User: Which surface does my minibinder cover on its target, a bacterial PD(D/E)XK endonuclease domain-containing protein?

Target: MSKARYYFAELYVAGLLANAGWNVYFPHRDKGMDFIISKTGTDGREIIRPVQVKGKYLSADKGNKSTYGYVGKLKQVHPDMVLAIPFFSVNQPGPALFVAYMPFSRIKKHSRGYRCQPAAFRNGKPIPRPDYKKFFDNEGLALIEKPDWNNY

Starting binder, 63 residues: MRIKIEREVIAELTIEEVRNLRNAERVLKKIEEGEGDNVFFLVRKDPETGKIVITKKTLIELD

Structure prediction before any mutation:
Amino acid sequence: MSKARYYFAELYVAGLLANAGWNVYFPHRDKGMDFIISKTGTDGREIIRPVQVKGKYLSADKGNKSTYGYVGKLKQVHPDMVLAIPFFSVNQPGPALFVAYMPFSRIKKHSRGYRCQPAAFRNGKPIPRPDYKKFFDNEGLALIEKPDWNNY
Amino acid sequence: MRIKIEREVIAELTIEEVRNLRNAERVLKKIEEGEGDNVFFLVRKDPETGKIVITKKTLIELD
Repeated sequence: MSKARYYFAELYVAGLLANAGWNVYFPHRDKGMDFIISKTGTDGREIIRPVQVKGKYLSADKGNKSTYGYVGKLKQVHPDMVLAIPFFSVNQPGPALFVAYMPFSRIKKHSRGYRCQPAAFRNGKPIPRPDYKKFFDNEGLALIEKPDWNNY
Repeated sequence: MRIKIEREVIAELTIEEVRNLRNAERVLKKIEEGEGDNVFFLVRKDPETGKIVITKKTLIELD
């Protein structure tokens, strides 16, 4: 597997964030966060958030698994971070089905790492959980720039 | 000491092109080839064209 396919989810999310008006800074060294984003807020203050991307790929042959929001082990976390989770389908190559943008407050510590599950899988399809719907796609992008982001 | 920042646009993509795996592989290869201690990459939308622009920035020390 080429390195380019390994980082596809990261570039994908970077493009979406840039399209939403963020500056996206790619560090050339892996320090536990994939990139840093910045944007001038409506009050003129600079908003800066560390970002980590965890792409989720669904195989139709794997059936329904309740753990597909599991983020694995994160060595470093930050209270202002964004965890971006694009959900891809191997049965339909192309754009993500949807992207969740999760605040640190919604990431639970677990003995095997951190857990964040904004979508549930039903019959091989990821479905956003209703009480997490605000974190998806354009609604989620709008929340990232809020001053109280880390409390959502 | 003076510092010059050299800028090189390495990609200019529509949002649809960013979503394409083949284009992403090409761009990521350019990023990997251009890595260095004095280099970073900026991804942002050009407000005039609406395209996603990826810029390599190289810091050069002038003495």

Model: It covers a largely hydrophobic helix face carrying target F8, L11 and Y12, the neighbouring strand from N23 to F26, and nearby loops. The binder's first two helices lie against the target helix, while its second strand pairs with the target strand through backbone hydrogen bonds. Every structure and effect on binding described here comes from computation rather than measurement.

User: Would R19K make the binder better?

Model: Probably, yes, and this variant becomes the incumbent, the design that further substitutions build on and are compared with. At this spot in the first helix, both arginine and lysine rest against target Y12 and P95. The charge is also retained, so the contacts leave the gain unexplained.

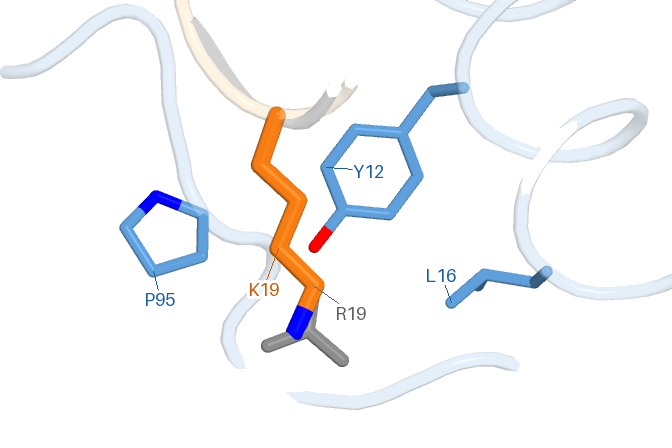
R19K beside target Y12, L16 and P95, with the old side chain gray, the new one orange and target residues blue. The close-ups each come from a single predicted structure, whose polar contacts are dashed; a bond that most other predictions lack is treated as absent in the text.

User: True or false: with K19L, the binder is predicted to bind less well than the incumbent.

Model: False; it is expected to bind about as well. Leucine keeps target Y12 but loses P95, and binder I15 and L21 lose target L16 and P93, respectively. A positive charge seems dispensable here, but without a gain, lysine stays.

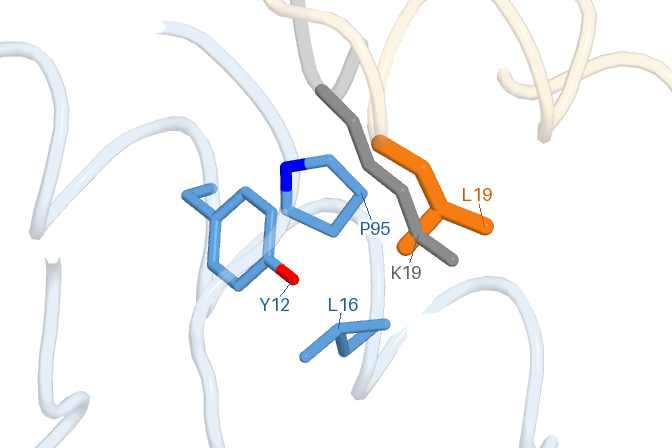
K19L beside target Y12, L16 and P95.

User: Suppose K19N, L21M and L28R are introduced together. What happens to binding?

Model: It is predicted to weaken greatly. In the second helix, binder L28 touches target A4, Y7 and L11, whereas arginine keeps only Y7. The new asparagine loses target P95, and the methionine trades target P93 for A4 and R5. Putting a charge on a hydrophobic patch is a plausible cause, though the three effects cannot be separated.

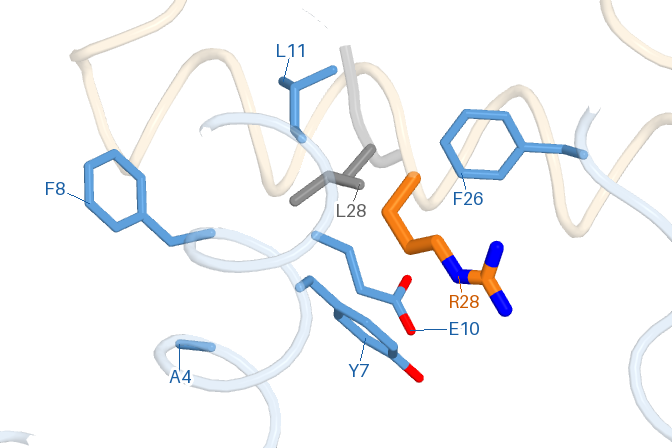
L28R among target A4, Y7, F8, E10, L11 and F26.

User: Would the A24L variant outcompete the incumbent for the target?

Model: Plausibly not; they are modelled as evenly matched. Alanine in the second helix touches target F8, and leucine also reaches L11 and Y12. There appears to be room for a larger side chain but no reward for it, so alanine stays.

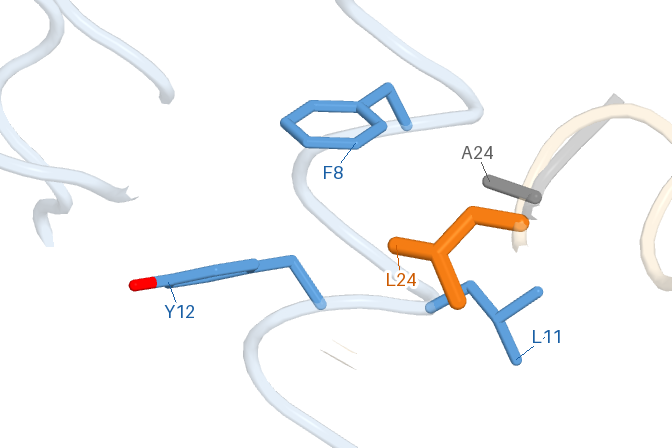
A24L facing target F8, L11 and Y12.

User: Would L21I improve the binder?

Model: Probably not; predicted binding looks unchanged. Isoleucine holds on to target F8 and gives up P93, while elsewhere binder D37 forms a salt bridge with target R29. Either aliphatic shape seems adequate against the aromatic ring, and leucine remains.

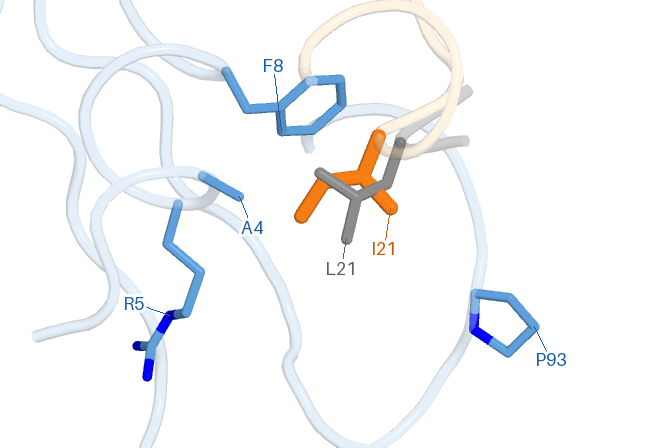
L21I near target A4, R5, F8 and P93.

User: True or false: with R44N, predicted binding falls below the incumbent's.

Model: False; it comes out about level. Arginine in the second strand only grazes target A18, W22 and N23, whereas asparagine hydrogen-bonds to N23. That bond may merely replace one with water, and the substitution is not kept.

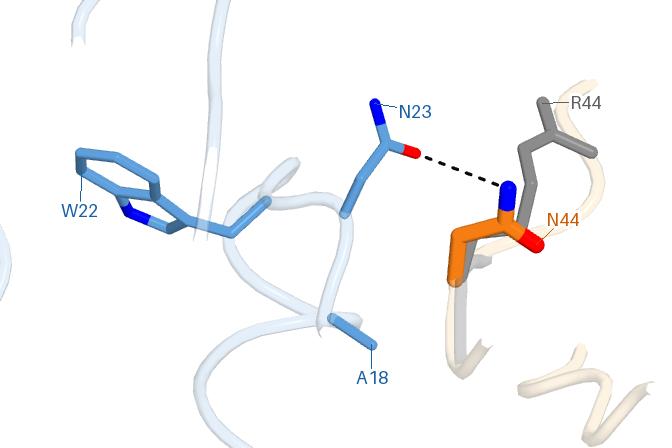
R44N next to target A18, W22 and N23.

User: Suppose I15N goes into the binder. What follows?

Model: Binding is expected to weaken. Isoleucine in the first helix lies against target L16 and N19, but asparagine retains only N19, and binder L21 loses target P93. A polar amide is probably a poor cover for this part of the target helix.

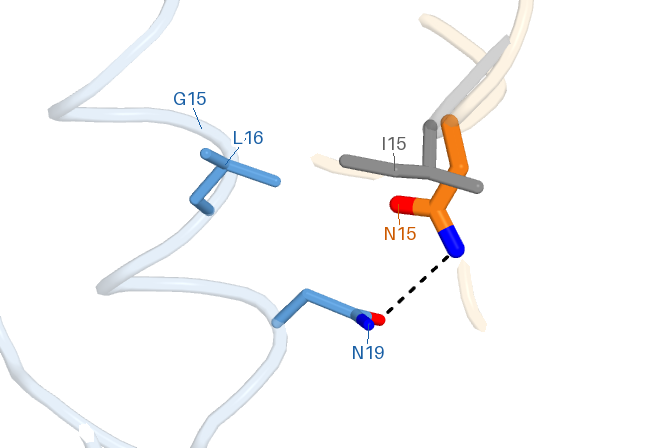
I15N facing target G15, L16 and N19.

User: Would a variant with L28Q, F41A and R44L outcompete the incumbent?

Model: No, it is predicted to lose by a wide margin. Glutamine at 28 drops target A4 and L11. Alanine at 41, in the second strand, keeps its backbone hydrogen bond and contact with target F26 but offers much less surface, and binder F40 and L42 lose target Y25 and N23, respectively. Position 44 remains peripheral. Lost hydrophobic packing is the likely cost, although no single substitution can be blamed.

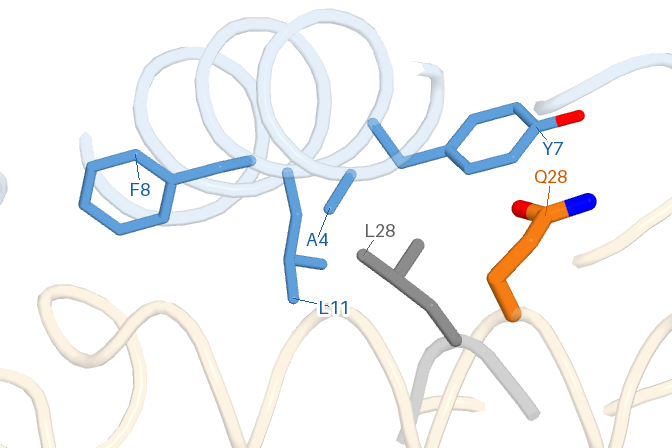
L28Q among target A4, Y7, F8 and L11.

User: Would K45E make the binder better?

Model: Probably not; the prediction is worse. Lysine in the second strand lies along target N19 and hydrogen-bonds to its backbone, while glutamate only brushes A18 and N19. Backbone carbonyls at the end of a helix generally welcome a positive hydrogen-bond donor, which may explain the preference for lysine.

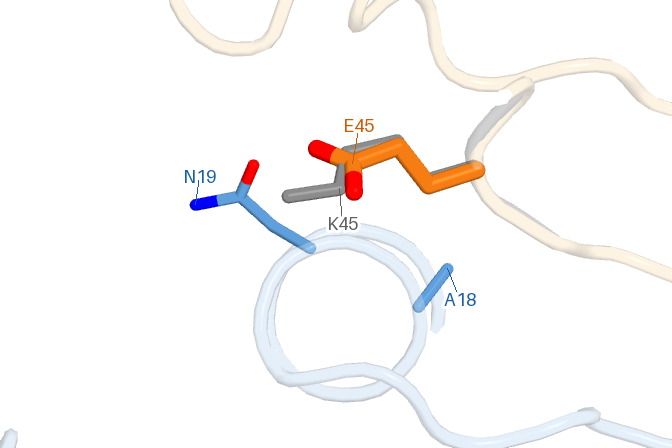
K45E beside target A18 and N19.

User: True or false: with I15V, the binder is no longer expected to match the incumbent.

Model: False; modelled binding is about equal, so isoleucine stays. Valine keeps target N19 and loses L16, and binder K19 loses target P95. Asparagine at 15 gives up the same L16 contact yet fares worse, suggesting that nonpolar character matters more than reach.

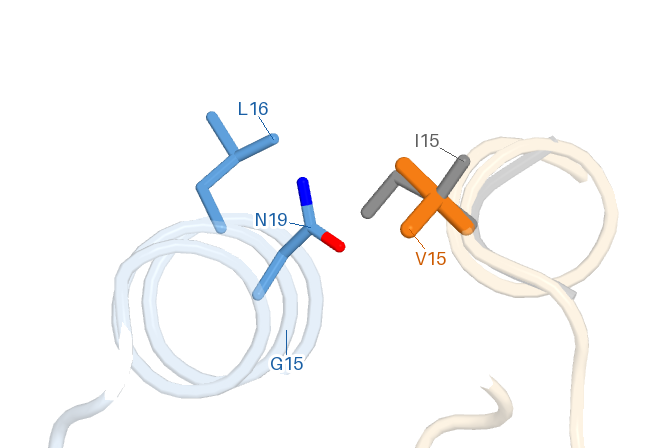
I15V facing target G15, L16 and N19.

User: Suppose the binder carries E35L. What happens to its binding?

Model: Little change is predicted. This loop glutamate hardly meets target R29, whereas leucine settles against H28, and binder D37 gains a salt bridge with target R29. These additions at the rim seem to count for little, and the incumbent stands.

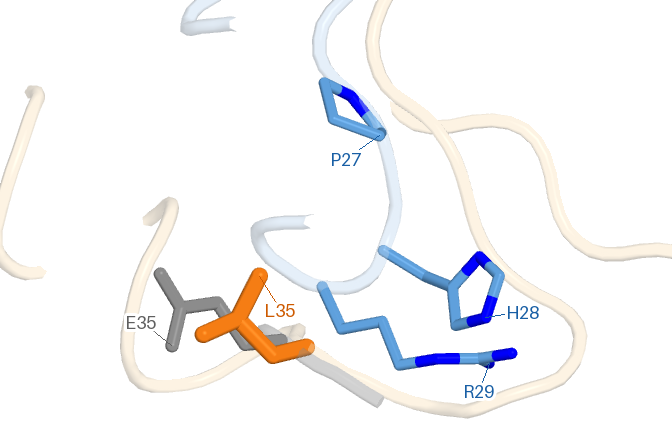
E35L near target P27, H28 and R29.

User: Would the I31M variant outcompete the incumbent?

Model: Yes, the prediction is that it would, so I31M joins R19K in the incumbent. Isoleucine in the second helix makes no consistent target contact, but methionine reaches target Y6 and F26. Its long, flexible side chain plausibly fits well against both rings. Binder L28 also gains target Y6, while binder E32 meets target A4 and hydrogen-bonds to the backbone of R5.

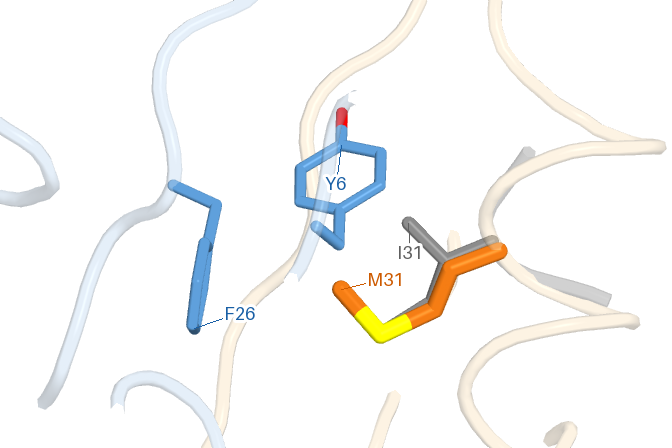
I31M beside target Y6 and F26.

User: Would N20Q, E35A and G36A together improve the binder?

Model: Probably, yes, and all three loop substitutions enter the incumbent. The contacts do not explain the predicted gain. Positions 20 and 36 only skim target F8 and H28, respectively, before and after. Alanine at 35 gives up a salt bridge that glutamate makes with target R5 in the I31M design. Binder I15 gains target G15, while binder E32 loses target A4 and its bond to the R5 backbone. Replacing glycine might stiffen the loop, but no substitution can be credited alone.

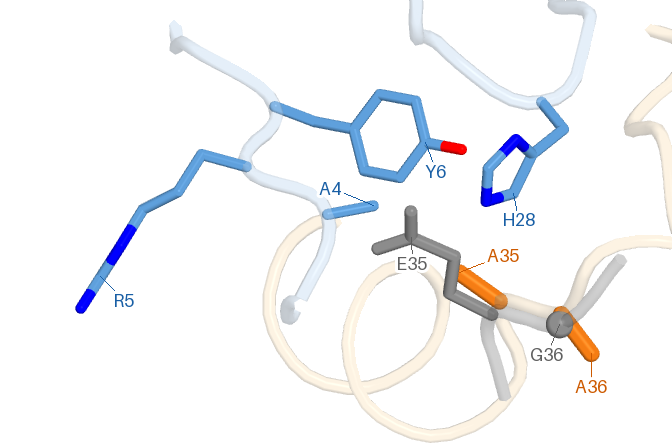
E35A and G36A near target A4, R5, Y6 and H28.

User: True or false: with A24L, L28M and M31F, predicted binding is weaker than the incumbent's.

Model: True, it is computed to bind less well. Leucine at 24 adds target L11, methionine at 28 trades target Y6 for A4, and phenylalanine at 31 trades target Y6 for L11. Binder E32 also loses its hydrogen bond to the target Y6 backbone. Since A24L alone is neutral in an earlier design, withdrawal from Y6 is a reasonable suspect, as is crowding among the new side chains.

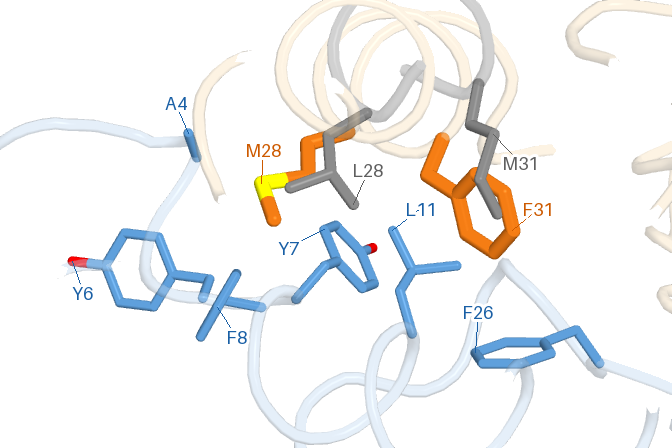
L28M and M31F among target Y6, Y7, F8, L11 and F26.

User: Suppose L21M is introduced on its own. What happens?

Model: Binding is expected to change very little, and leucine stays. Both side chains contact target F8 and P93. This hints that the earlier large loss with K19N, L21M and L28R owes more to the other two substitutions, though the surrounding design now differs.

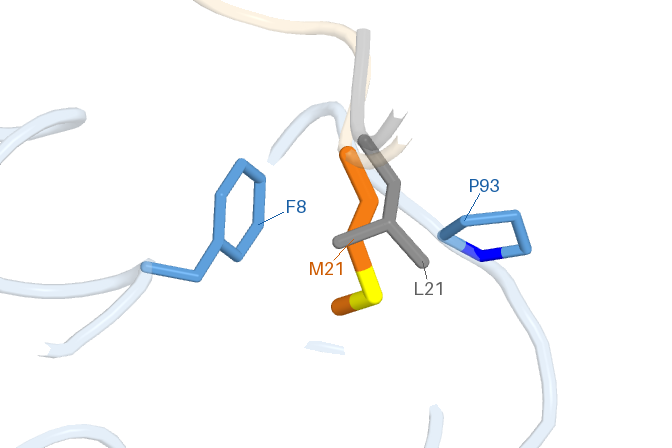
L21M beside target F8 and P93.

User: Would the F41D variant outcompete the incumbent for the target?

Model: No, it is predicted to lose. Phenylalanine nestles against target Y6 and F26. Aspartate keeps the backbone bond to F26 and adds a hydrogen bond to target H28, but the ring packing disappears, and binder L28 loses target Y6, F8 and L11. A polar bond apparently cannot make up for disturbing this hydrophobic cluster.

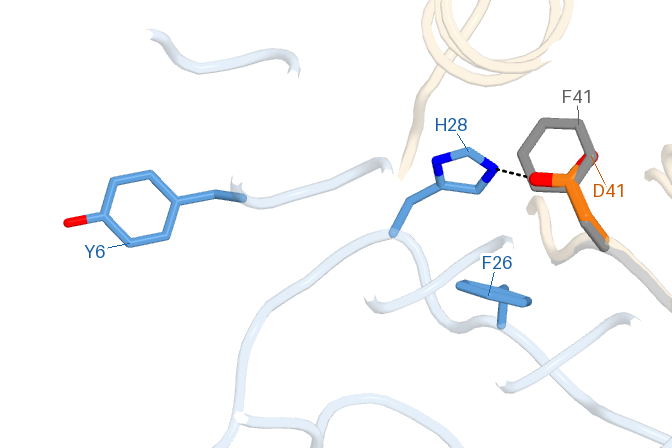
F41D next to target Y6, F26 and H28.

User: Would E32D make the binder better?

Model: Probably not; it looks unchanged in the prediction. Glutamate in the second helix touches target R5 and hydrogen-bonds to the Y6 backbone. Aspartate does both, adding contact with target A4 and a bond to the R5 backbone. Either acid seems to serve, so glutamate remains.

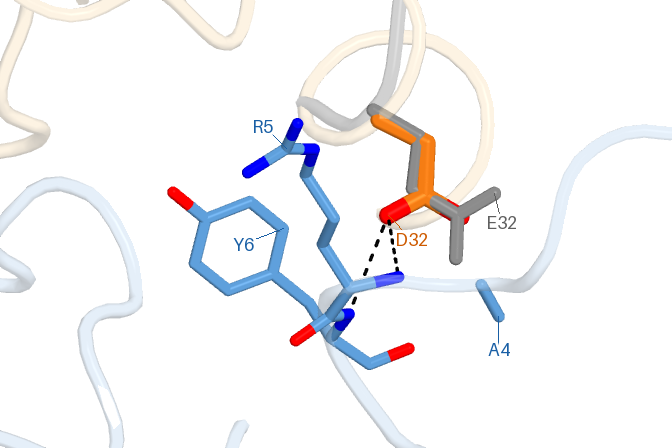
E32D beside target A4, R5 and Y6.

User: True or false: with L21H, R22P and D37E, the binder is expected to bind less well than the incumbent.

Model: False; predicted binding is about the same, and the incumbent stands. Histidine preserves leucine's contacts with target F8 and P93. Neither residue at 22 engages the target steadily, and proline may be tolerated because it sits near the start of the second helix. In the loop, position 37 exchanges a hydrogen bond to target H28 for simple contact with it.

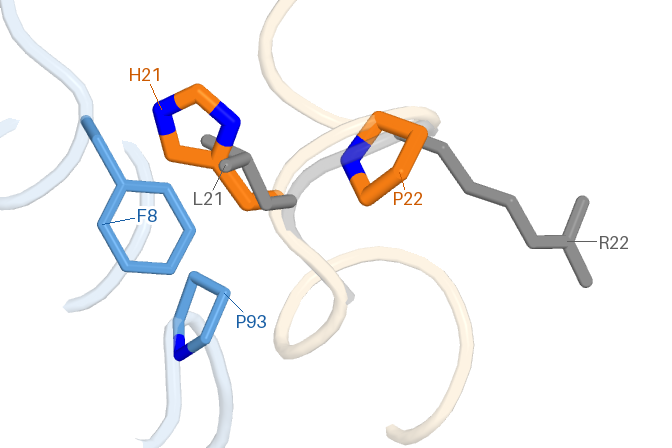
L21H and R22P with target F8 and P93.

User: Which design is best overall, and what does this target want from a binder?

Model: The best carries R19K, N20Q, I31M, E35A and G36A. It is predicted to bind far better than the starting design, with a confidently modelled interface.

Final binder: MRIKIEREVIAELTIEEVKQLRNAERVLKKMEEGAADNVFFLVRKDPETGKIVITKKTLIELD

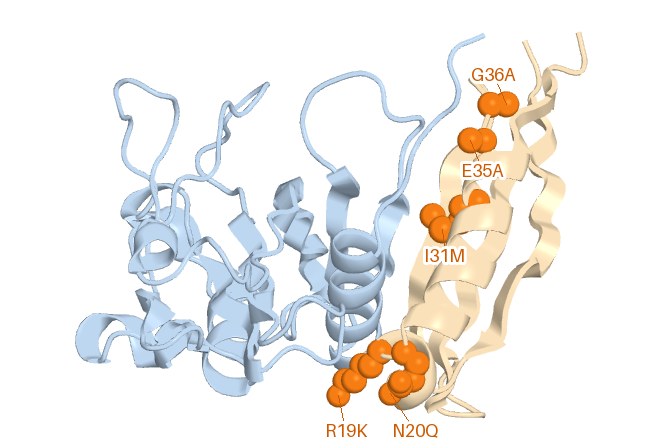
The final complex, with the target pale blue, the binder pale orange and side chains that differ from the start as orange spheres.

The predictions favor a hydrophobic centre, with binder L28 against target Y6, Y7, F8 and L11, and a flexible M31 and aromatic F41 against target Y6 and F26. Alongside it, the backbones of binder F41 and V43 pair with target F26 and V24. Near target N19, they favor a nonpolar side chain at binder 15 and a hydrogen-bonding lysine at 45.

At binder 19, lysine is preferred to arginine, and leucine does about as well as lysine. Binder Q20, A35 and A36 are favored as a set. Positions 21, 24, 32 and 44 tolerate the single substitutions tried, but extra contacts there bring no predicted gain.

The predictions argue against asparagine at binder 15, aspartate at 41 and glutamate at 45. Polar residues at 28, and remodelling 24, 28 and 31 together, also look unfavorable, although that evidence comes only from combined substitutions.